Nanobody mutations at the surface of a MoaD/ThiS family protein

A lysine stood out at the site studied here, a charged residue on a loop beside a largely nonpolar patch of strands. The target was a MoaD/ThiS family protein from Chitinophagaceae, possibly one domain of it, and the binder was a nanobody. All structures and changes in binding described here were computed, and none was measured.

Target: MDITVLFFGQLAELADTNETVFQSVIDTDALKIQLQQKYPPFADAAYIIAVNKIVTDQNIPLFNGATVALLPPFSGG

Starting nanobody: QVQLVESGGGLVQAGGSLRLSCAASGRTSDLAMVGWFRQAPGKEREFVAAIDLDGDSTYYADSVKGRFTISRDNAKNTVYLQMNSLKPEDTAVYYCAASDFISKDPSRRNIWQYWGQGTQVTVSS

Here is the predicted structure of the unmutated complex.
């Protein structure tokens, strides 16, 4: 089971890439754990998760082929 | 980069109507949501309305439901806010906002990537 993770804005600098693939990630809570394991600065980074372009705040299941975007919180105007 | 330009603000009597426009330009092909926020003096910027550009779902703050209608014209990359039955408490600077991502809670300011400079709406009694 593969999911694609995209890093936006300053998160791409923290990860030193704009894209990676994770395997065996069952939901977004599991992804958060694996992110900080692979990219330690993510333990302290603020980010928003969007699964297949839809922003989510809840733990949701991830299925093979999902695209997960990690976004820095955007400032209003 | 996306630029948003609001127009249509002005002074109107209570009970009147205004139509705001938000024209988007630049790299607009990935836009997924457009919305409106407003800010009265001394208050926080608050959500007014939003439209999901893919599914045409619309969202409204409770204070404007039944009076305001959000719509779009895809041919012109323009989103409109029709404001009817205006009240003095609708007086604010109105800001257009846009995002490449869809949210079921568009009232969250931190999901909006792009913002216009605002247009003043003043409703006199």
């Amino acid at each position: 089971m593969d999911i694609t993770v995209l890093f936006f804005g300053q998160l791409a600098e923290l990860a030193d890439t704009n894209e990676t693939v994770f395997q065996s990630v069952i939901d977004t809570d599991a992804l958060k754990i694996q992110l900080q394991q692979k990219y330690p600065p993510f333990a302290d980074a603020a980010y928003i998760i969007a699964v297949n372009k839809i922003v989510t705040d809840q733990n949701i299941p991830l299925f093979n082929g999902a695209t997960v975007a990690l976004l820095p919180p955007f400032s209003g105007g | 980069q996306v630029q948003l330009v609001e127009s249509g603000g002005g002074l109107v009597q209570a009970g009147g109507s205004l139509r705001l426009s938000c024209a988007a330009s630049g790299r607009t092909s990935d836009l997924a949501m457009v919305g409106w926020f407003r800010q009265a003096p001394g208050k926080e910027r608050e959500f007014v309305a939003a439209i999901d550009l893919d599914g045409d779902s619309t969202y409204y703050a409770d204070s404007v439901k039944g009076r305001f209608t959000i719509s779009r014209d895809n041919a012109k990359n323009t989103v409109y806010l029709q404001m009817n039955s205006l009240k003095p408490e609708d007086t604010a600077v109105y800001y257009c906002a846009a995002s490449d991502f869809i949210s079921k809670d568009p009232s969250r300011r931190n999901i909006w990537q792009y913002w216009g400079q605002g247009t003043q709406v003043t409703v006199s009694s």

Residues are numbered sequentially along each chain, without antibody numbering. At the start, the binder's CDR3 laid F101 against target F8, A50, K53, A69 and L71, and ran on past target V55 toward P73 and F74 in the C-terminal tail. Each mutant was made from the current lead, initially this design, and compared with it.

The first mutant, F101Q with N110F, ranked lower. Phenylalanine 101 had covered the nonpolar patch, while binder N110 had rested on target I48 and P73 and made a backbone hydrogen bond with F74. The mutant could not be placed reliably, so its contacts were unknown, though a polar amide seemed a poor substitute for the ring.

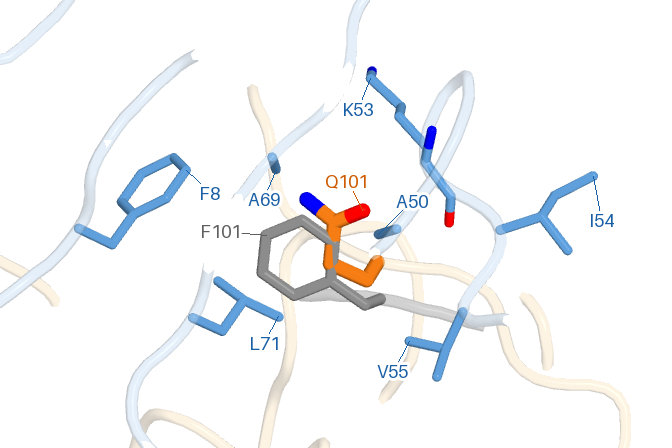
F101Q near target F8, A50, K53 and L71, with the old side chain gray, the new one orange and target residues blue. These views use one predicted model apiece and draw its polar contacts as dashes; the text follows the consensus of the predictions, so the two can differ.

F101E with N110I was also predicted to bind worse, again without a trustworthy model of the complex. Glutamate might in principle pair with target K53, but burying a charge among the surrounding hydrocarbon would be costly. The isoleucine could have contributed too.

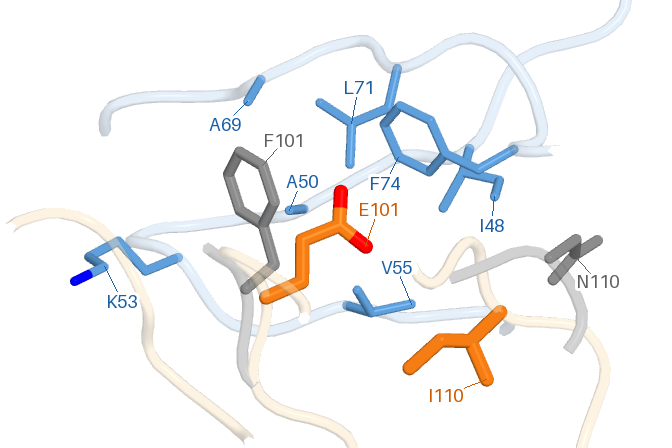
F101E and N110I, laid onto the earlier pose, with target I48, A50, K53, L71 and F74.

F101L on its own was predicted to be damaging. Its position on the target was uncertain, but the single change was informative. Leucine is nonpolar too, so the patch probably needed the breadth or flat shape of the phenyl ring as well.

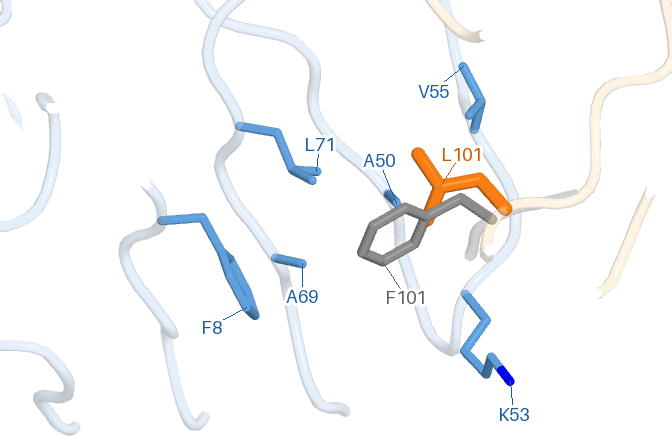
F101L beside target F8, A50, K53, A69 and L71.

The combination of F101S, S103D and R109G was expected to hurt. It removed the ring, put a charge where binder S103 had lain against target V55, and took away an arginine that only grazed target F74 and G76. No dependable pose emerged, and the missing ring was just one plausible cause.

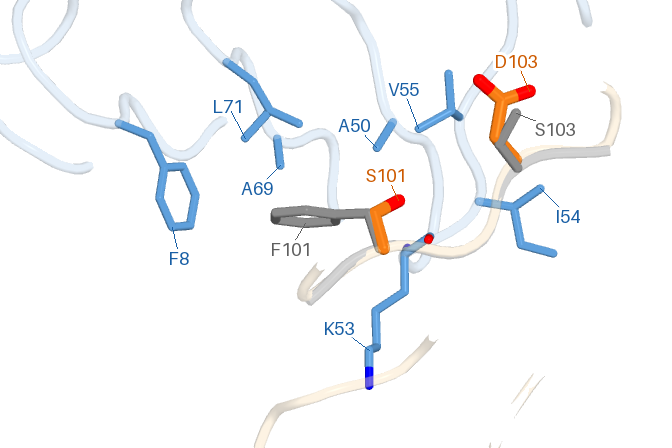
F101S and S103D, laid onto the earlier pose, near target F8, K53, V55 and L71.

I102R left the ranking about where it was, and was not kept. Binder residue 102 hydrogen-bonded to target K53 and V55 from backbone to backbone, which arginine did just as well. The new side chain reached target I54, while binder S103 lost its contact with V55. The main chain seemed to be what mattered here.

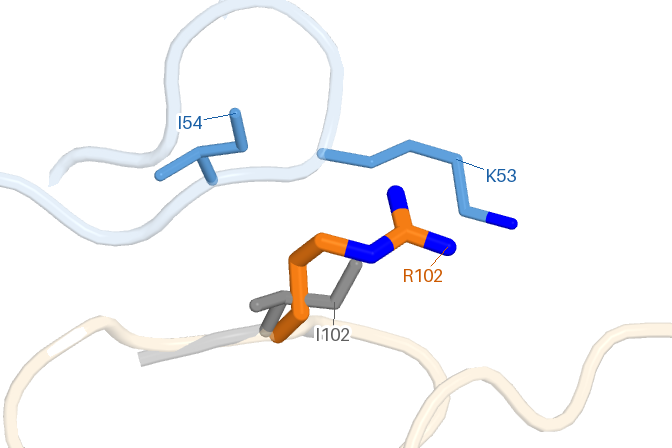
I102R next to target K53 and I54.

A mutant carrying S103F and N110R was expected to be a weaker binder. Both mutations enlarged residues already touching the target, one at V55 and the other at I48 and P73. Crowding was a reasonable guess, but the modelled complex was too uncertain to confirm it.

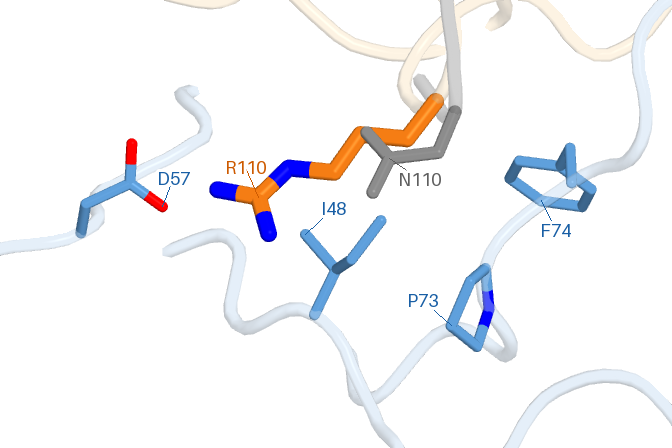
N110R, laid onto the earlier pose, with target I48, D57, P73 and F74.

A32F, R108Q and I111V together ranked lower. In the current lead, CDR1 residue A32 had only brushed target K53, binder R108 had formed a salt bridge with target D57, and binder I111 had leaned on V55. The mutant gave up that charge and shortened the isoleucine, but with no credible pose the cause stayed open.

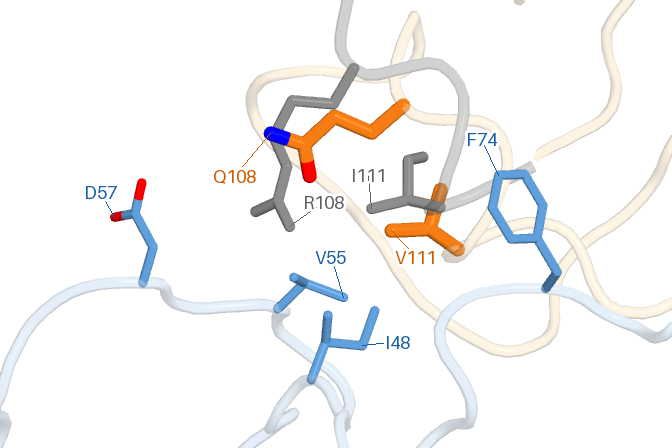
I111V and R108Q near target I48, V55, D57 and F74.

D100V, F101K and R108K were predicted to be damaging as a set, and likewise gave no reliable complex. Binder D100 had been only marginally in touch with target K53, and lysine preserved the charge at 108. The likeliest culprit was the lysine at 101, which replaced the ring with a positive charge near the target's own K53.

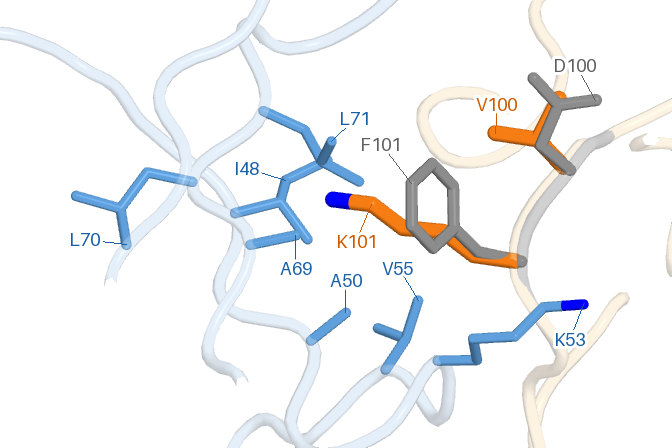
F101K and D100V, laid onto the earlier pose, with target A50, K53, A69 and L71.

R108L, R109E and N110G together were predicted to bind far better, and this mutant became the current lead. Leucine 108 exchanged the salt bridge to target D57 for nonpolar contact with I48. Residue 109 made a hydrogen bond involving backbone with target S75, and glycine 110 bonded to the main chain of P73, where asparagine had used F74.

Elsewhere in the binder, I111 gained contact with target L71, W112 made a backbone-mediated hydrogen bond to S75, and framework W115 settled against that serine. Glycine, small and flexible, may have let the loop sit closer, although the gain belonged to the three mutations jointly.

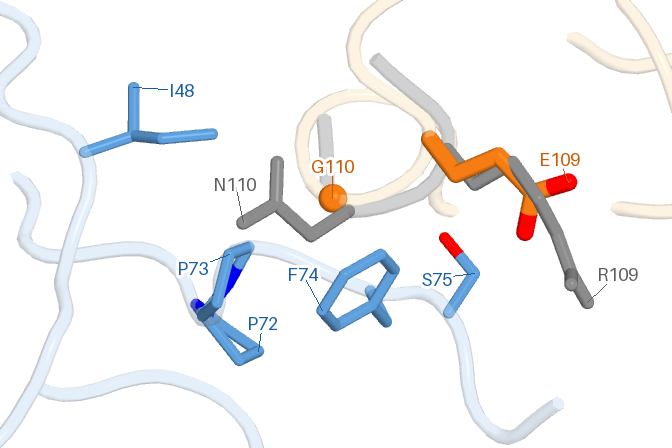
N110G and R109E, with the old binder laid onto the new pose, near target I48, P73, F74 and S75.

D100E with G110K ranked far lower. Glutamate 100 only skimmed target F8 and K53, while lysine 110 resumed the old asparagine's contacts with I48, P73 and the F74 backbone. Binder L108 lost target I48, I111 lost L71, and W112 lost its bond to S75. Binder Q113 and W115 recovered earlier contacts with the tail, suggesting that a side chain at 110 pushed the loop back toward its starting arrangement.

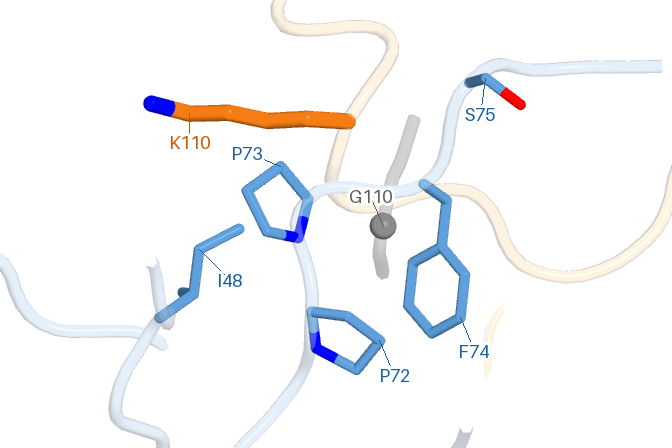
G110K against target I48, P72, P73, F74 and S75.

The single mutation Q113L was predicted to be advantageous and was carried forward. Glutamine at this CDR3 position had hardly reached target F8, whereas leucine packed against it. A branched hydrocarbon suits an aromatic face, and it probably extended the nonpolar contact already made by binder F101.

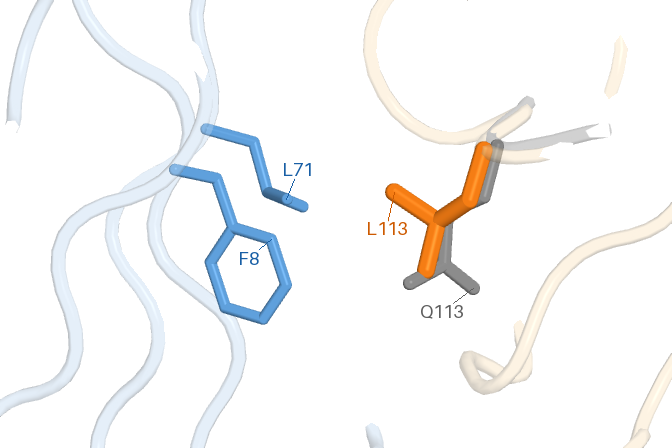
Q113L beside target F8 and L71.

Changing that leucine to serine, L113S, was expected to hurt. The short, polar side chain kept no consistent contact with the target, which supported the idea that covering F8 was the leucine's contribution.

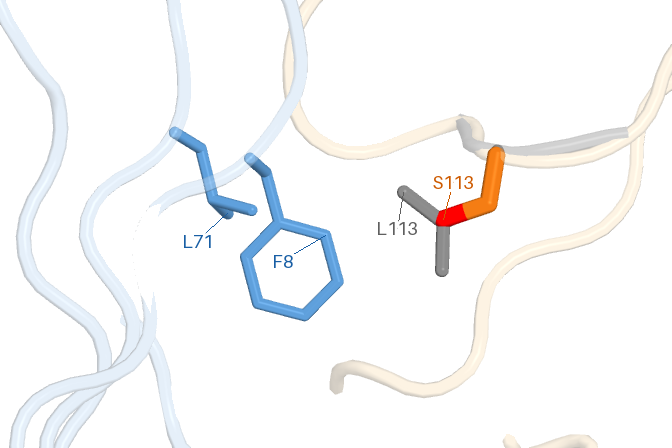
L113S beside target F8 and L71.

A32L with D54E ranked higher and became the current lead. Leucine 32 packed against target K53, presumably along its hydrocarbon stem, where alanine had made no lasting contact. A salt bridge from binder D30 to that lysine disappeared. Binder residue 54, in CDR2, had no persistent target contact before or after, so the leucine was the likelier source of the gain, though it was never tested alone.

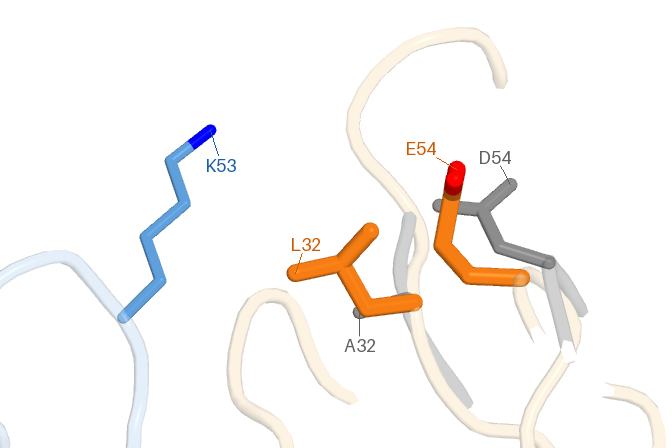
The A32L and D54E mutant, with target K53.

D100E, now by itself, was predicted to be tolerated, with no real gain, and was not adopted. Either acid made only glancing contact with target K53. This suggested that G110K had caused the earlier large drop, although the background had since changed.

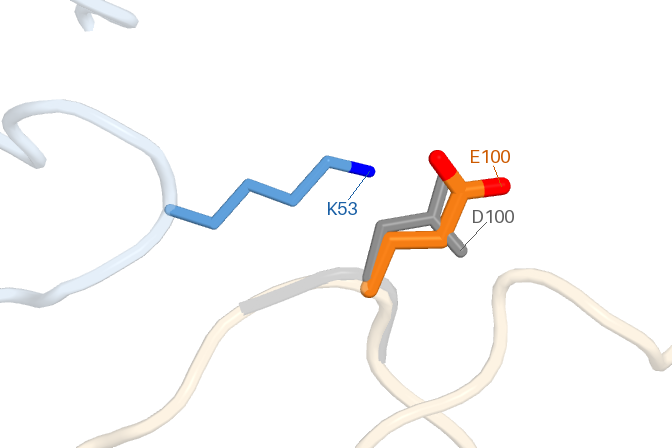
D100E near target K53.

F101W was predicted to bind worse. Tryptophan touched the same target residues as phenylalanine, F8, A50, K53, A69 and L71, but binder L113 lost its hold on F8. The larger ring may have crowded its neighbor away from their shared surface.

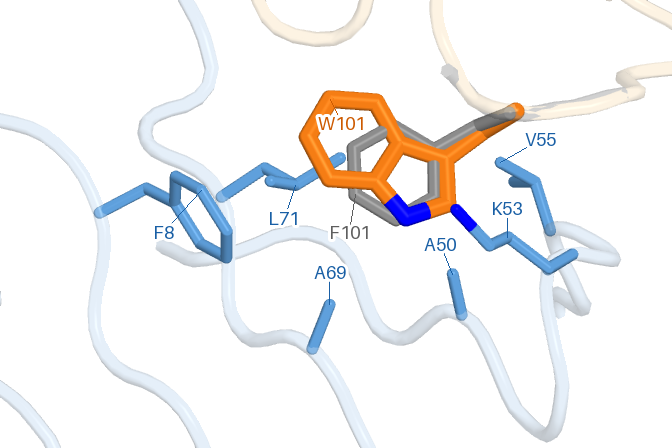
F101W among target F8, A50, K53, A69 and L71.

With I102V, G110V and L113H, the nanobody was expected to be a far weaker binder. Valine 102 kept the backbone bonds to target K53 and V55. Valine 110, however, lay against S75 in place of bonding to P73, and histidine 113 made no stable contact. Binder F101 also lost target F8, and I111 lost I48 and L71. Either of the latter two mutations could have unseated the loop.

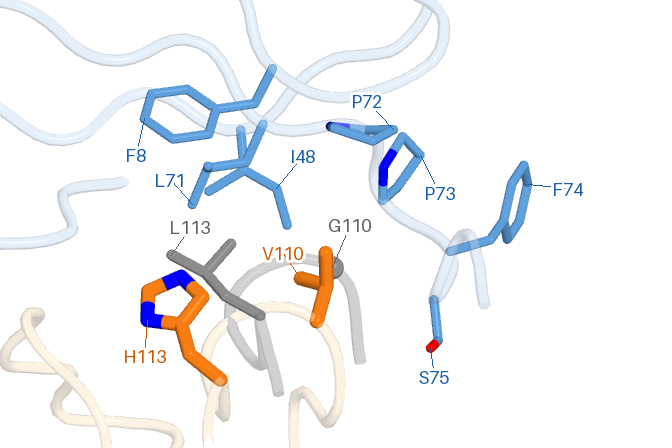
G110V and L113H with target F8, I48, L71, P73 and S75.

D52E made no appreciable difference to the ranking, and the current lead stayed. Neither acid at this CDR2 position engaged the target steadily, so the extra methylene had little to act on.

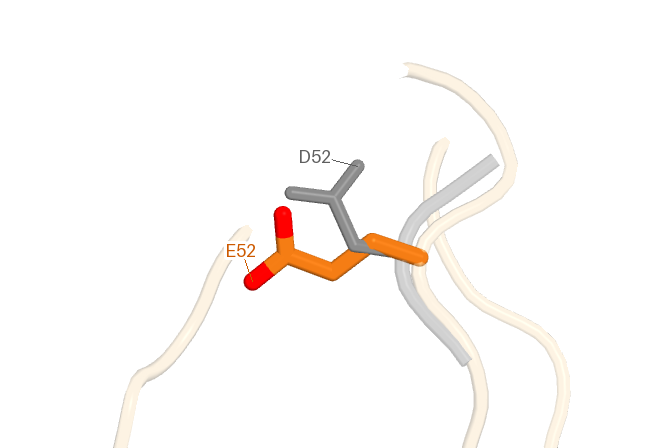
D52E, with no target residue close enough to be drawn.

E109S with G110I ranked far lower. Binder E109 by now touched the target's tail only lightly, as did the serine. Isoleucine 110 rested on target P72 without the backbone bond to P73, while binder I111 lost I48 and L71 and L113 lost F8. As with valine, a branched side chain in place of glycine appeared to disturb the packing of its neighbors.

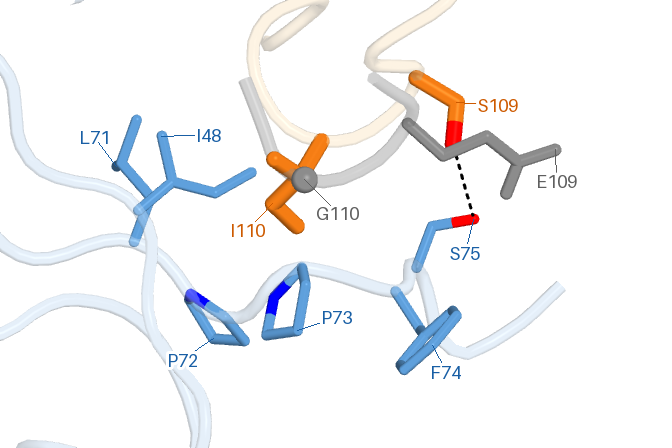
G110I and E109S near target I48, L71, P72, P73 and S75.

The best design overall carried A32L, D54E, R108L, R109E, N110G and Q113L. It ranked far higher than the starting nanobody, and its interface was predicted with confidence.

Final nanobody: QVQLVESGGGLVQAGGSLRLSCAASGRTSDLLMVGWFRQAPGKEREFVAAIDLEGDSTYYADSVKGRFTISRDNAKNTVYLQMNSLKPEDTAVYYCAASDFISKDPSLEGIWLYWGQGTQVTVSS

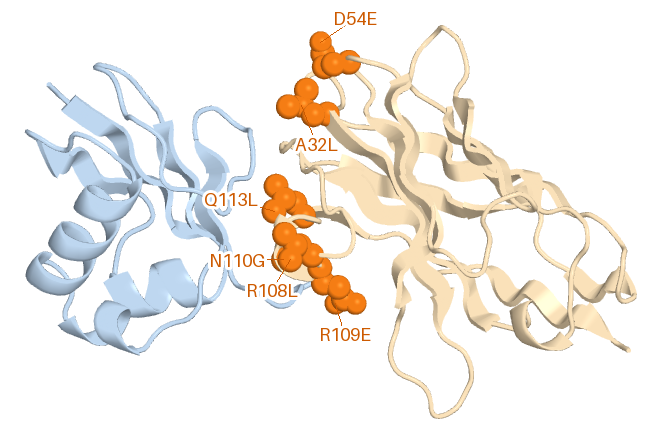
The final complex, with the target pale blue, the binder pale orange and side chains that differ from the start as orange spheres.

The predictions favored a binder that covered the target's nonpolar strands with well-fitted side chains. Phenylalanine at binder position 101 was central, lying on target F8, A50, K53, A69 and L71, and it was preferred to both leucine and tryptophan. Leucine 113 added to the cover of F8, and isoleucine 111 met I48 and L71. Leucines at 108, on target I48, and at 32, on K53, arrived with other mutations, but both improved mutants could spare a salt bridge.

Along the target's loops, the models favored backbone hydrogen bonds, from binder 102 to K53 and V55, where the side chain seemed to matter little, and from glycine 110 to P73. Binder S103 rested on target V55, and W115 held the tail at S75 and G77. The changes to avoid were polar or charged residues at 101, polar ones at 113, and bulk at 110, since every mutant that replaced that glycine ranked far lower, though each carried other mutations too. Lengthening the acids at binder 52 or 100 offered no predicted benefit.